# Nanobody design against a DUF4404 family protein from Methylothermaceae

Target sequence: MSEESKRRLSEGLARLQAELENLEADEATRQRLGDLARRVERQLEAGGEESHDSLLKELEAELLRFEVEHPRLTAILNDIMVALANMGI

Starting nanobody, numbered sequentially rather than by an antibody scheme: DVQLQASGGGSVQAGGSLRLSCVASQNISNVFVMGWYRQVPGSQRERVALIVGSRIDYAGSVEGRFTISRDNAKNSIYLQMNNLKPEDSAVYYCRALFSEYYWGQGTQVTVSS

Backbone model:
């Protein structure tokens, strides 16, 4: 379970990073998503101690912003959230 | 495939209340994104209420009057609509994100002045 969730999180991160390269959005939006991607990356590292709850809350906020307008991004963010939730916060 | 069955619409006088229900054919315990949307003829569907994990968001026109909730045991999503106004008249749709987005069939809400 934990190793599968970690693998799914890594795959979600890679998809998010790829989506950001082609995302047409304003600079503030690109910066927020870039910051989230870096935070997800830190969760994959052994030394990352950020609260999963804090990261989940910010992912939720981004999903709220994109829910209708960016279905690919929304699906990617949702997959990251599922993986984080399954890692036993 | 996932099916969402919306119900609870009807006709009501202004100031009245209705409760919409949406039953999913699959377990919703791990569903993070679900909500209610509405559409009047000739307009685009608009978001009314959305659950995203621990967050709930309402359209400004319904805040304070509508309440979205979920009951995971019943695989159901609800919209409690209080103090209804004629401008709330629309077809209401539920929506949820499993592996992809699914829409429920609409349920008509008609509010008479």
């Amino acid at each position: 379970m934990s190793e599968e969730s970690k693998r799914r999180l890594s795959e979600g991160l890679a998809r998010l990073q790829a989506e950001l390269e082609n995302l047409e959005a304003d600079e503030a939006t690109r910066q927020r998503l870039g910051d989230l991607a870096r935070r997800v990356e830190r969760q994959l590292e052994a030394g990352g101690e950020e609260s999963h709850d804090s990261l989940l809350k910010e992912l939720e906020a981004e999903l709220l912003r994109f829910e209708v307008e960016h279905p690919r991004l929304t699906a990617i963010l949702n997959d990251i959230m599922v993986a984080l939730a399954n890692m036993g916060i | 495939d996932v099916q969402l069955q919306a119900s609870g619409g009807g006709s009501v006088q202004a100031g009245g209340s209705l409760r919409l229900s949406c039953v999913a054919s699959q377990n919703i315990s791990n569903v993070f994104v679900m909500g209610w949307y509405r559409q009047v003829p000739g307009s685009q569907r608009e978001r009314v209420a959305l659950i995203v994990g621990s967050r709930i968001d309402y359209a400004g026109s319904v805040e304070g009057r509508f309440t979205i909730s979920r009951d995971n045991a019943k695989n159901s999503i609800y919209l409690q609509m209080n103090n209804l106004k004629p401008e709330d008249s629309a077809v209401y749709y539920c929506r949820a994100l499993f592996s992809e987005y699914y829409w429920g069939q609409g349920t008509q809400v008609t509010v008479s002045s």

All structures and binding effects described here are computed, not measured.

## 1. D57T and L97H

The binder's Asp57, in CDR2, rests against the target's Leu64, while Leu97, in CDR3, meets the target's Thr74 and Asn78. With both replaced, predicted binding is weaker. The candidate has no reliable pose, so neither substitution can be singled out, and the starting design remains the running best.

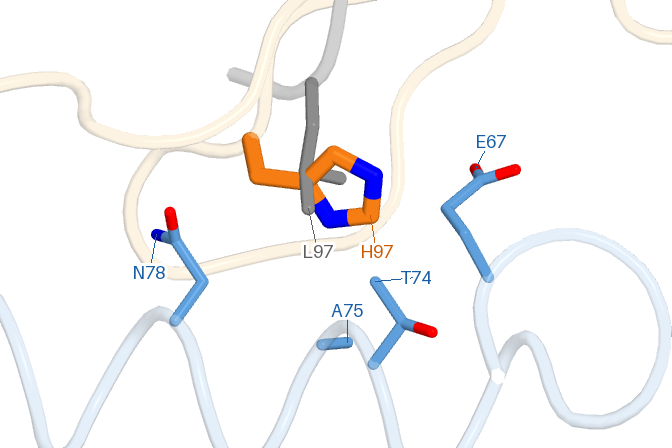
L97H near target Glu67, Thr74, Ala75 and Asn78, with the old side chain gray, the new one orange and target residues blue. The close-ups each come from a single predicted structure, whose polar contacts are dashed; the text goes by what most predictions agree on, which may be fewer bonds.

## 2. S54N and L97P

Ser54, in the binder's CDR2, hydrogen-bonds to target Lys57 and Glu60, and Leu97 lies against Thr74 and Asn78. Predicted affinity is essentially unchanged, and neither substitution is kept. Asn54 retains only a backbone bond to Glu60, Pro97 adds contact with target Ala75, and the CDR1 backbone gains bonds to Asn78. Gains and losses may cancel.

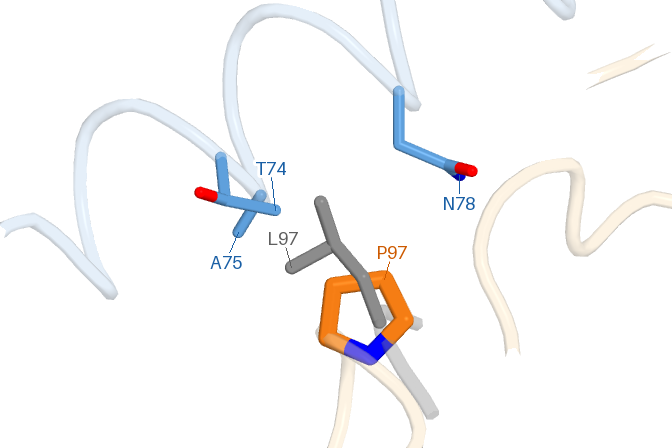
L97P beside target Thr74, Ala75 and Asn78, with the old binder overlaid on the new pose.

## 3. F32W and R55K

The binder's Phe32, in CDR1, covers target Met81, Val82 and Ala85. Its Arg55, in CDR2, bonds to the target's Lys57 backbone and lies along Glu60 and Ala61. This candidate ranks worse and is dropped. No dependable pose emerges; tryptophan's bulk or lysine's shorter reach could be responsible.

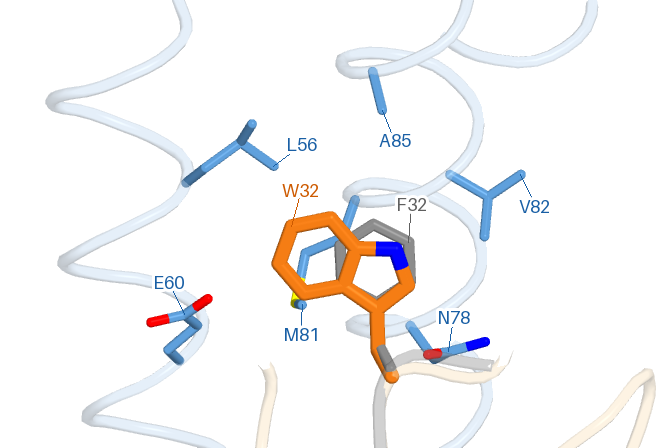
F32W with target Asn78, Met81, Val82 and Ala85.

## 4. V33I and S54R

Val33, in the binder's CDR1, only grazes target Leu63, Glu67 and Asn78, while Ser54 bonds to Lys57 and Glu60. Predicted affinity falls, and the starting design stays. Both replacements are larger and might crowd the interface, but the pose is too uncertain to tell.

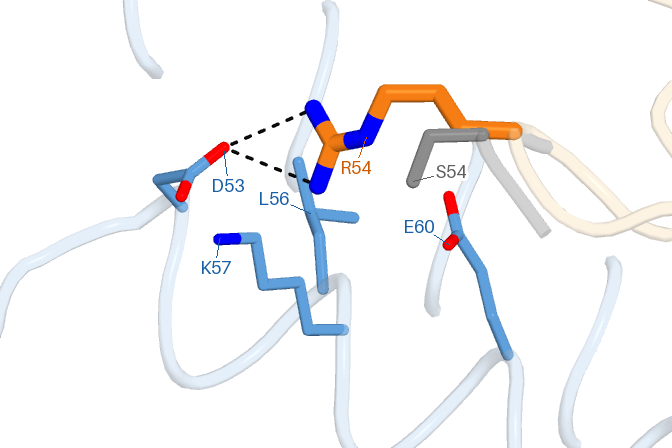
S54R with target Asp53, Leu56, Lys57 and Glu60.

## 5. G53R and Y101W

The binder's Gly53, in CDR2, makes little contact with target Glu60, and Tyr101, in CDR3, sits against target Glu67 and Thr74. Predicted binding is much stronger, making this the running best.

Arg53 forms a salt bridge with Glu60 and contacts target Leu56 and Met81, while Trp101 keeps the tyrosine's partners. Arginine plausibly suits this spot by pairing a long aliphatic stem with a charged tip, although this candidate cannot separate the two substitutions.

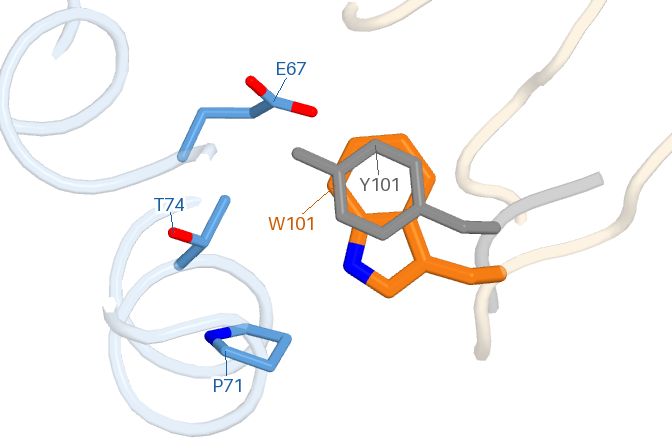
Y101W against target Glu67, Pro71 and Thr74.

## 6. R53A and F98W

The binder's Arg53 spans target Leu56, Glu60 and Met81, whereas Phe98, in CDR3, just brushes target Asn78. The predicted effect is strongly negative, and the pair is discarded. No trustworthy pose results. Alanine cannot supply arginine's salt bridge or reach, though Trp98 may also contribute.

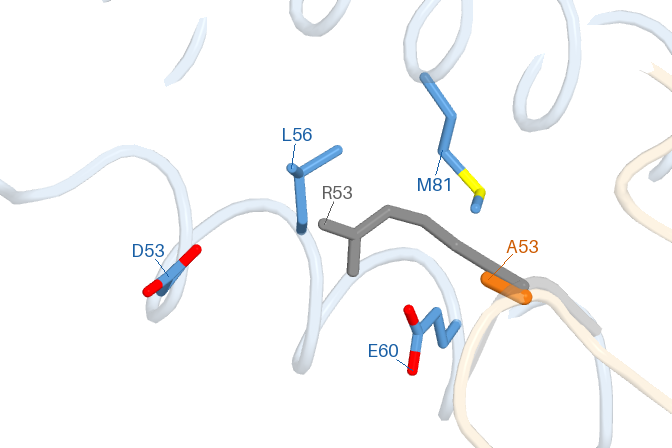
R53A with target Asp53, Leu56, Glu60 and Met81.

## 7. R53K and F98L

Lysine preserves the charge that binder Arg53 presents to target Glu60, and leucine replaces Phe98 at the edge of target Asn78. Predicted affinity decreases sharply, so the running best stands. The complex is not reliably placed. Charge alone may be insufficient at 53, but the second substitution clouds that reading.

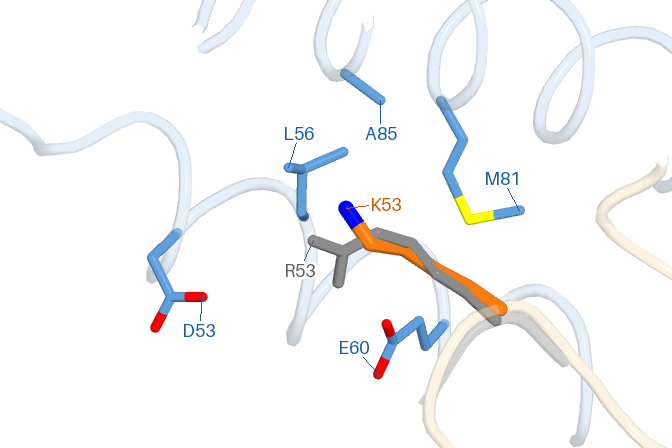
R53K near target Leu56, Glu60 and Met81, overlaid on the earlier design's pose.

## 8. F32Y

This substitution adds a hydroxyl to the binder ring covering target Met81, Val82 and Ala85. The candidate ranks about level and is not adopted. Tyr32 keeps the same partners, suggesting that the ring does the work and the hydroxyl adds little.

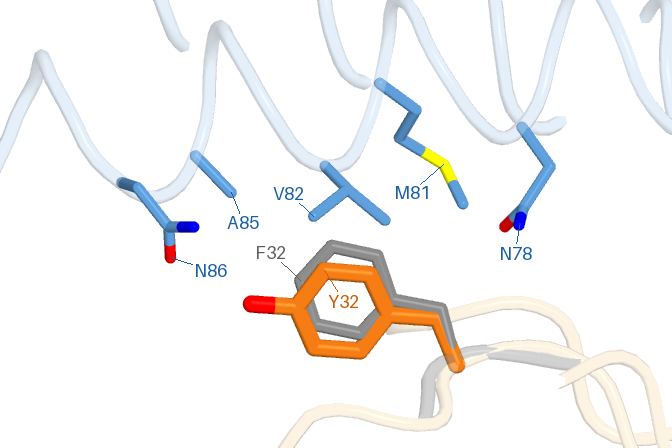
F32Y against target Met81, Val82 and Ala85.

## 9. R53K

Here lysine alone replaces binder Arg53, the partner of target Leu56, Glu60 and Met81. Predicted binding is far weaker, with no credible pose, and arginine stays. This substitution is therefore enough to cause a large loss. Arginine's longer reach and flat guanidinium group, which offers more hydrogen-bonding options, probably matter beyond its charge.

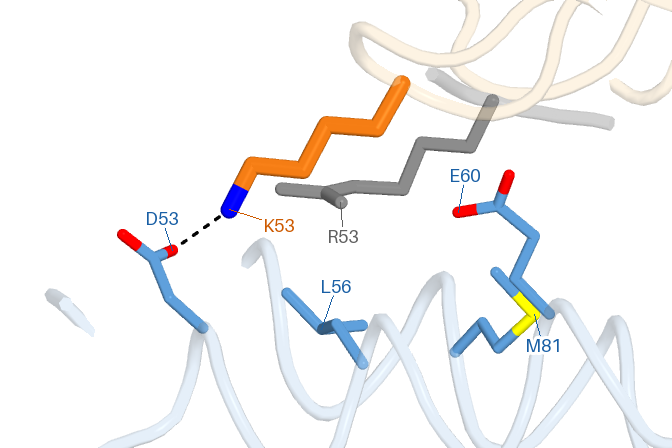
R53K with target Asp53, Leu56, Glu60 and Met81.

## 10. R55H

In the running best, binder Arg55 forms a salt bridge with target Glu60 and lies across Ala61 and Leu64. Predicted affinity falls steeply, and the substitution is rejected. The pose is uncertain, but a shorter, mostly neutral histidine would likely struggle to serve both the acid and its nonpolar neighbors.

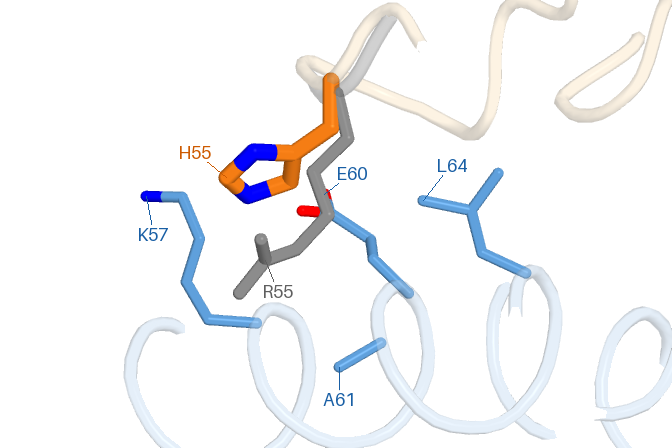
R55H near target Lys57, Glu60, Ala61 and Leu64, overlaid on the earlier design's pose.

## 11. V33D

The binder's Val33 now rests on target Leu63. With aspartate there, the candidate ranks far worse and is set aside. It yields no reliable pose; burying a carboxylate beside a leucine, on an already acidic face, is a plausible cost.

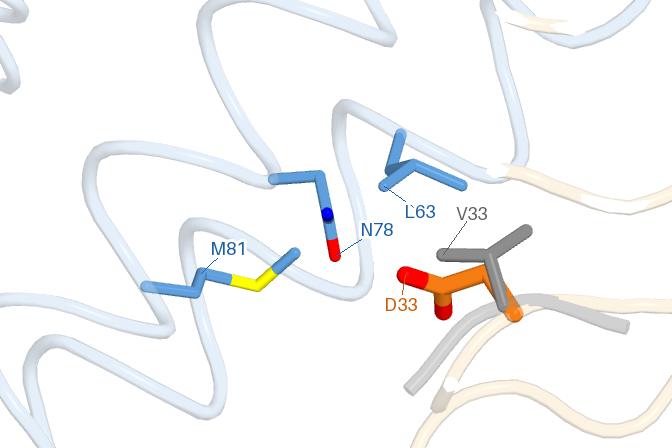
V33D with target Leu63, Asn78 and Met81.

## 12. F32I

Isoleucine replaces the binder's aromatic ring over target Met81, Val82 and Ala85. The predicted effect is large and negative, so Phe32 remains. Ile32 touches Met81 and Val82 but misses Ala85, and a new salt bridge from binder Arg53 to target Asp53 does not compensate. Since tyrosine is tolerated, this patch seems to need a broad, flat ring.

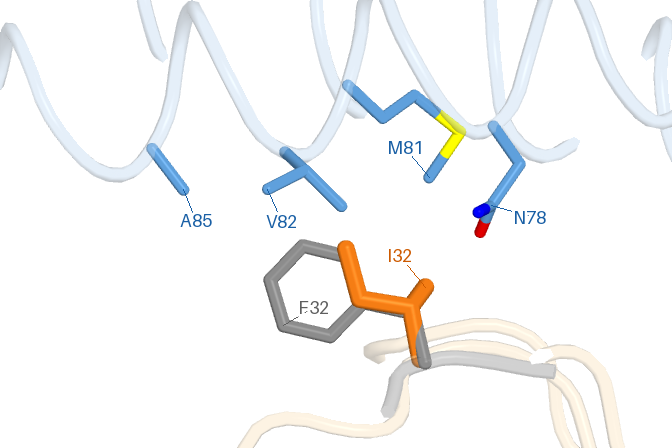
F32I with target Asn78, Met81, Val82 and Ala85.

## 13. V33Y and D57I

The binder's Val33 and Asp57 contact target Leu63 and Leu64, respectively. Predicted affinity decreases greatly, and neither substitution carries forward. Ile57 still meets Leu64, while Tyr33 hydrogen-bonds to target Glu67 instead of touching Leu63. Binder Leu50, Val52 and Arg55 each lose packing, so the bulky tyrosine may displace CDR2, though its role is not isolated.

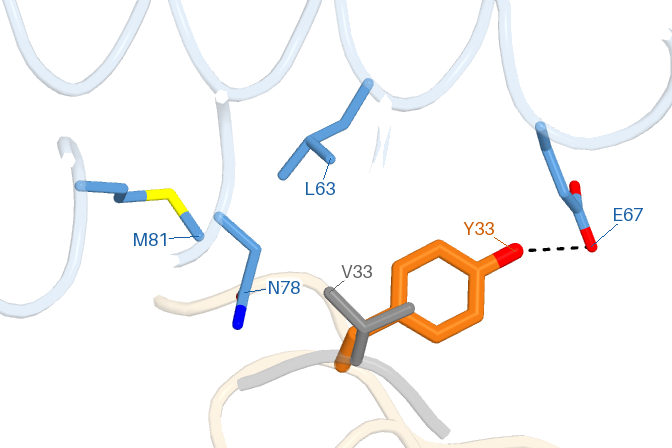
V33Y with target Leu63, Glu67, Asn78 and Met81.

## 14. R53Y

A neutral aromatic residue replaces binder Arg53, which contacts target Leu56 and Met81 and pairs with Glu60. Predicted binding is weaker, and arginine is retained. Tyr53 lies against Leu56, Glu60 and Ala85, but neither it nor binder Arg55 forms a salt bridge with Glu60. The loss is smaller than with lysine, suggesting that a broad side chain partly fills arginine's role.

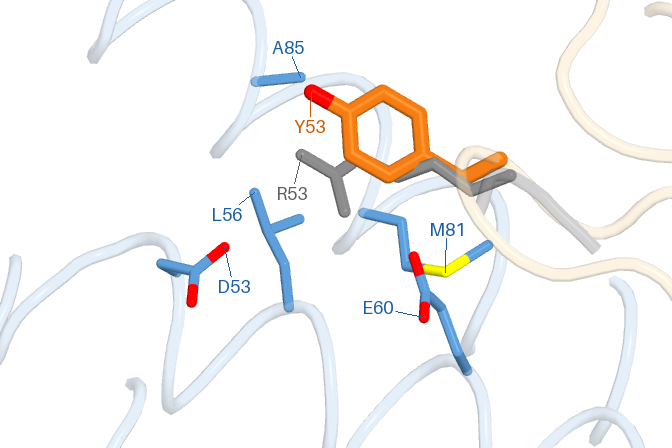
R53Y with target Leu56, Glu60, Met81 and Ala85.

## 15. L97A

The binder's Leu97, currently against target Ala75 and Asn78, is trimmed to alanine. Predicted affinity rises, and this becomes the running best.

Ala97 touches only Asn78, but the backbones of binder Asn30 and Phe32 now hydrogen-bond to that residue, and Asn30 reaches target Val82. A smaller side chain may let CDR1 settle closer, as proline may have done in candidate 2. The gain comes despite framework Tyr37 and Arg47 losing their bonds to target Glu67.

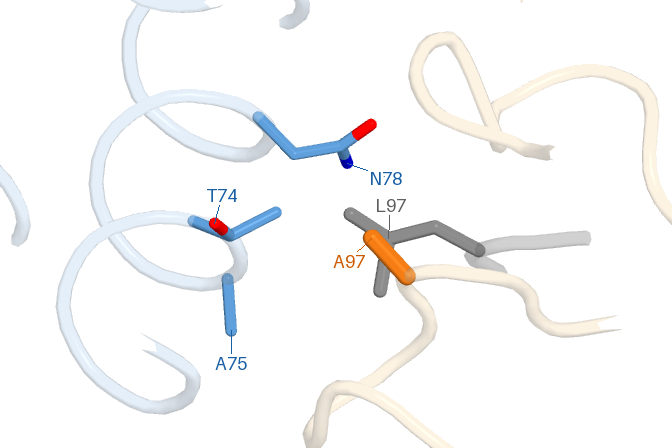
L97A beside target Thr74, Ala75 and Asn78.

## 16. F32Y and L50Y

Binder Phe32 covers target Met81, Val82 and Ala85 and bonds to Asn78 through its backbone; Leu50, in CDR2, only skims target Leu63 and Leu64. The predicted effect is neutral, leaving the running best in place. Tyr32 preserves the phenylalanine's contacts, and Tyr50 settles against Leu64 without apparent benefit.

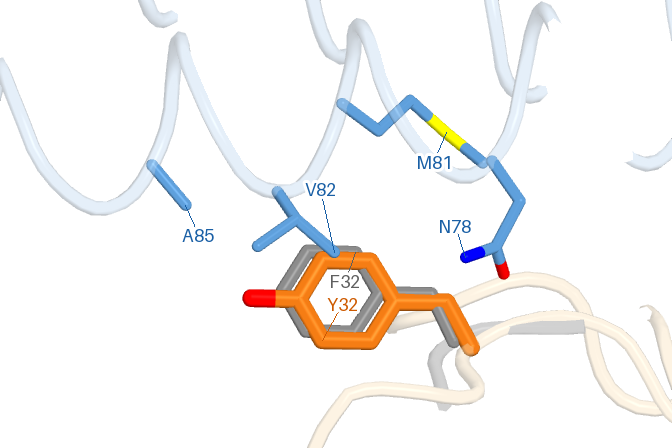
F32Y with target Asn78, Met81, Val82 and Ala85.

## 17. S99D and W101Y

Ser99, in the binder's CDR3, lightly touches target Arg15 and Ala75. Trp101, which reverts to tyrosine, lies on target Pro71 and Thr74. Predicted affinity increases, and both substitutions enter the running best.

Tyr101 keeps those partners and adds a hydrogen bond to target Glu67, which also regains its bonds to binder Tyr37 and Arg47. Asp99 only grazes Ala75. The restored polar network is a likely explanation, but neither substitution is tested alone.

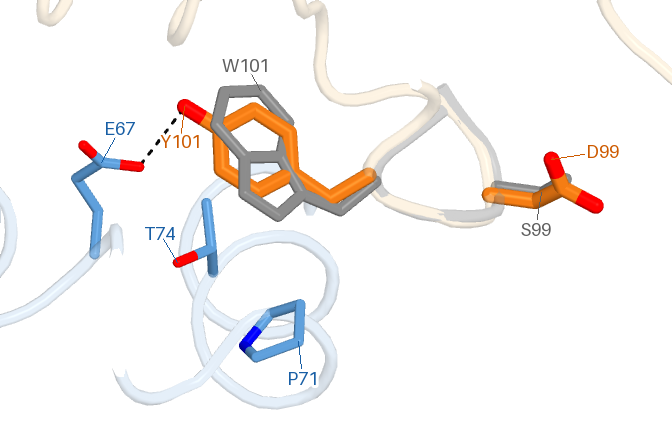
W101Y and S99D, with target Glu67, Pro71 and Thr74.

## 18. R55H and F98M

Binder Arg55 now lies along target Glu60 and Leu64, and Phe98 scarcely reaches target Ala75 and Asp79. The candidate ranks worse and is not kept. His55 holds Leu64 but loses Glu60, while Met98 stays peripheral. Histidine's short reach is the likelier cause, consistent with candidate 10.

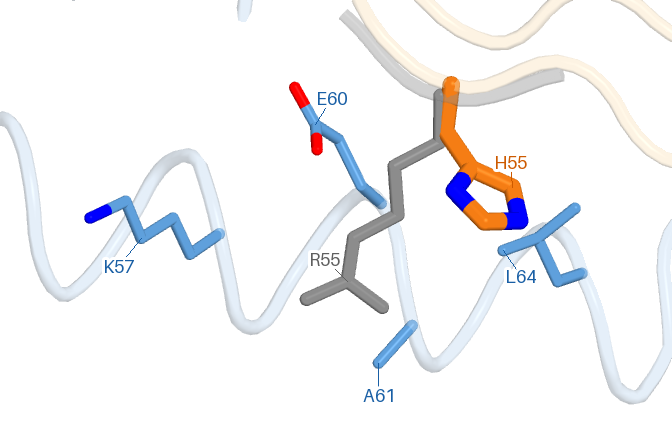
R55H with target Lys57, Glu60, Ala61 and Leu64.

## The best design and what the target favors

Candidate 17 is the best overall. It differs from the start by G53R, L97A and S99D, with much stronger predicted binding and a confidently modelled interface.

Final sequence: DVQLQASGGGSVQAGGSLRLSCVASQNISNVFVMGWYRQVPGSQRERVALIVRSRIDYAGSVEGRFTISRDNAKNSIYLQMNNLKPEDSAVYYCRAAFDEYYWGQGTQVTVSS

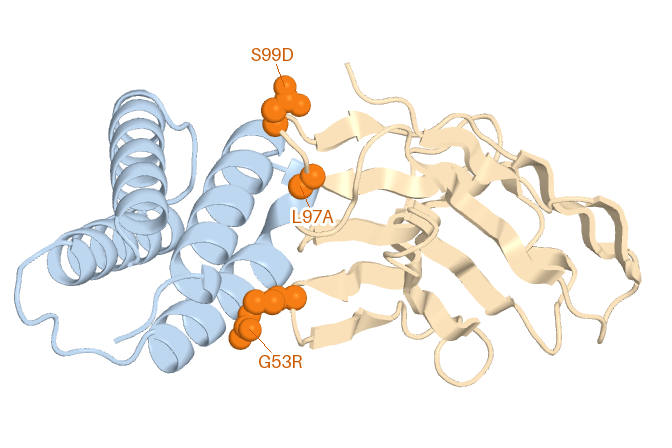
The final complex, with the target pale blue, the binder pale orange and side chains that differ from the start as orange spheres.

The predictions favor arginine at binder position 53, pairing with target Asp53 and Glu60 and lying against Leu56. Arg55 is preferred alongside target Glu60 and Leu64, with binder Val52 covering the nearby hydrophobic residues and Ser54 bonding to Glu60. The target's Met81, Val82 and Ala85 patch favors phenylalanine or tyrosine at binder position 32.

Near target Asn78, the models favor compact side chains, Val33 and Ala97, which appear to leave room for CDR1 backbone hydrogen bonds. Target Glu67 is met by the polar groups of binder Tyr37, Arg47 and Tyr101, while the separate value of Asp99 is unresolved.

The predictions argue against lysine or tyrosine at binder position 53, histidine at 55, isoleucine at 32 and aspartate at 33. Larger residues at 33 also look unfavorable, although they appear only in paired substitutions.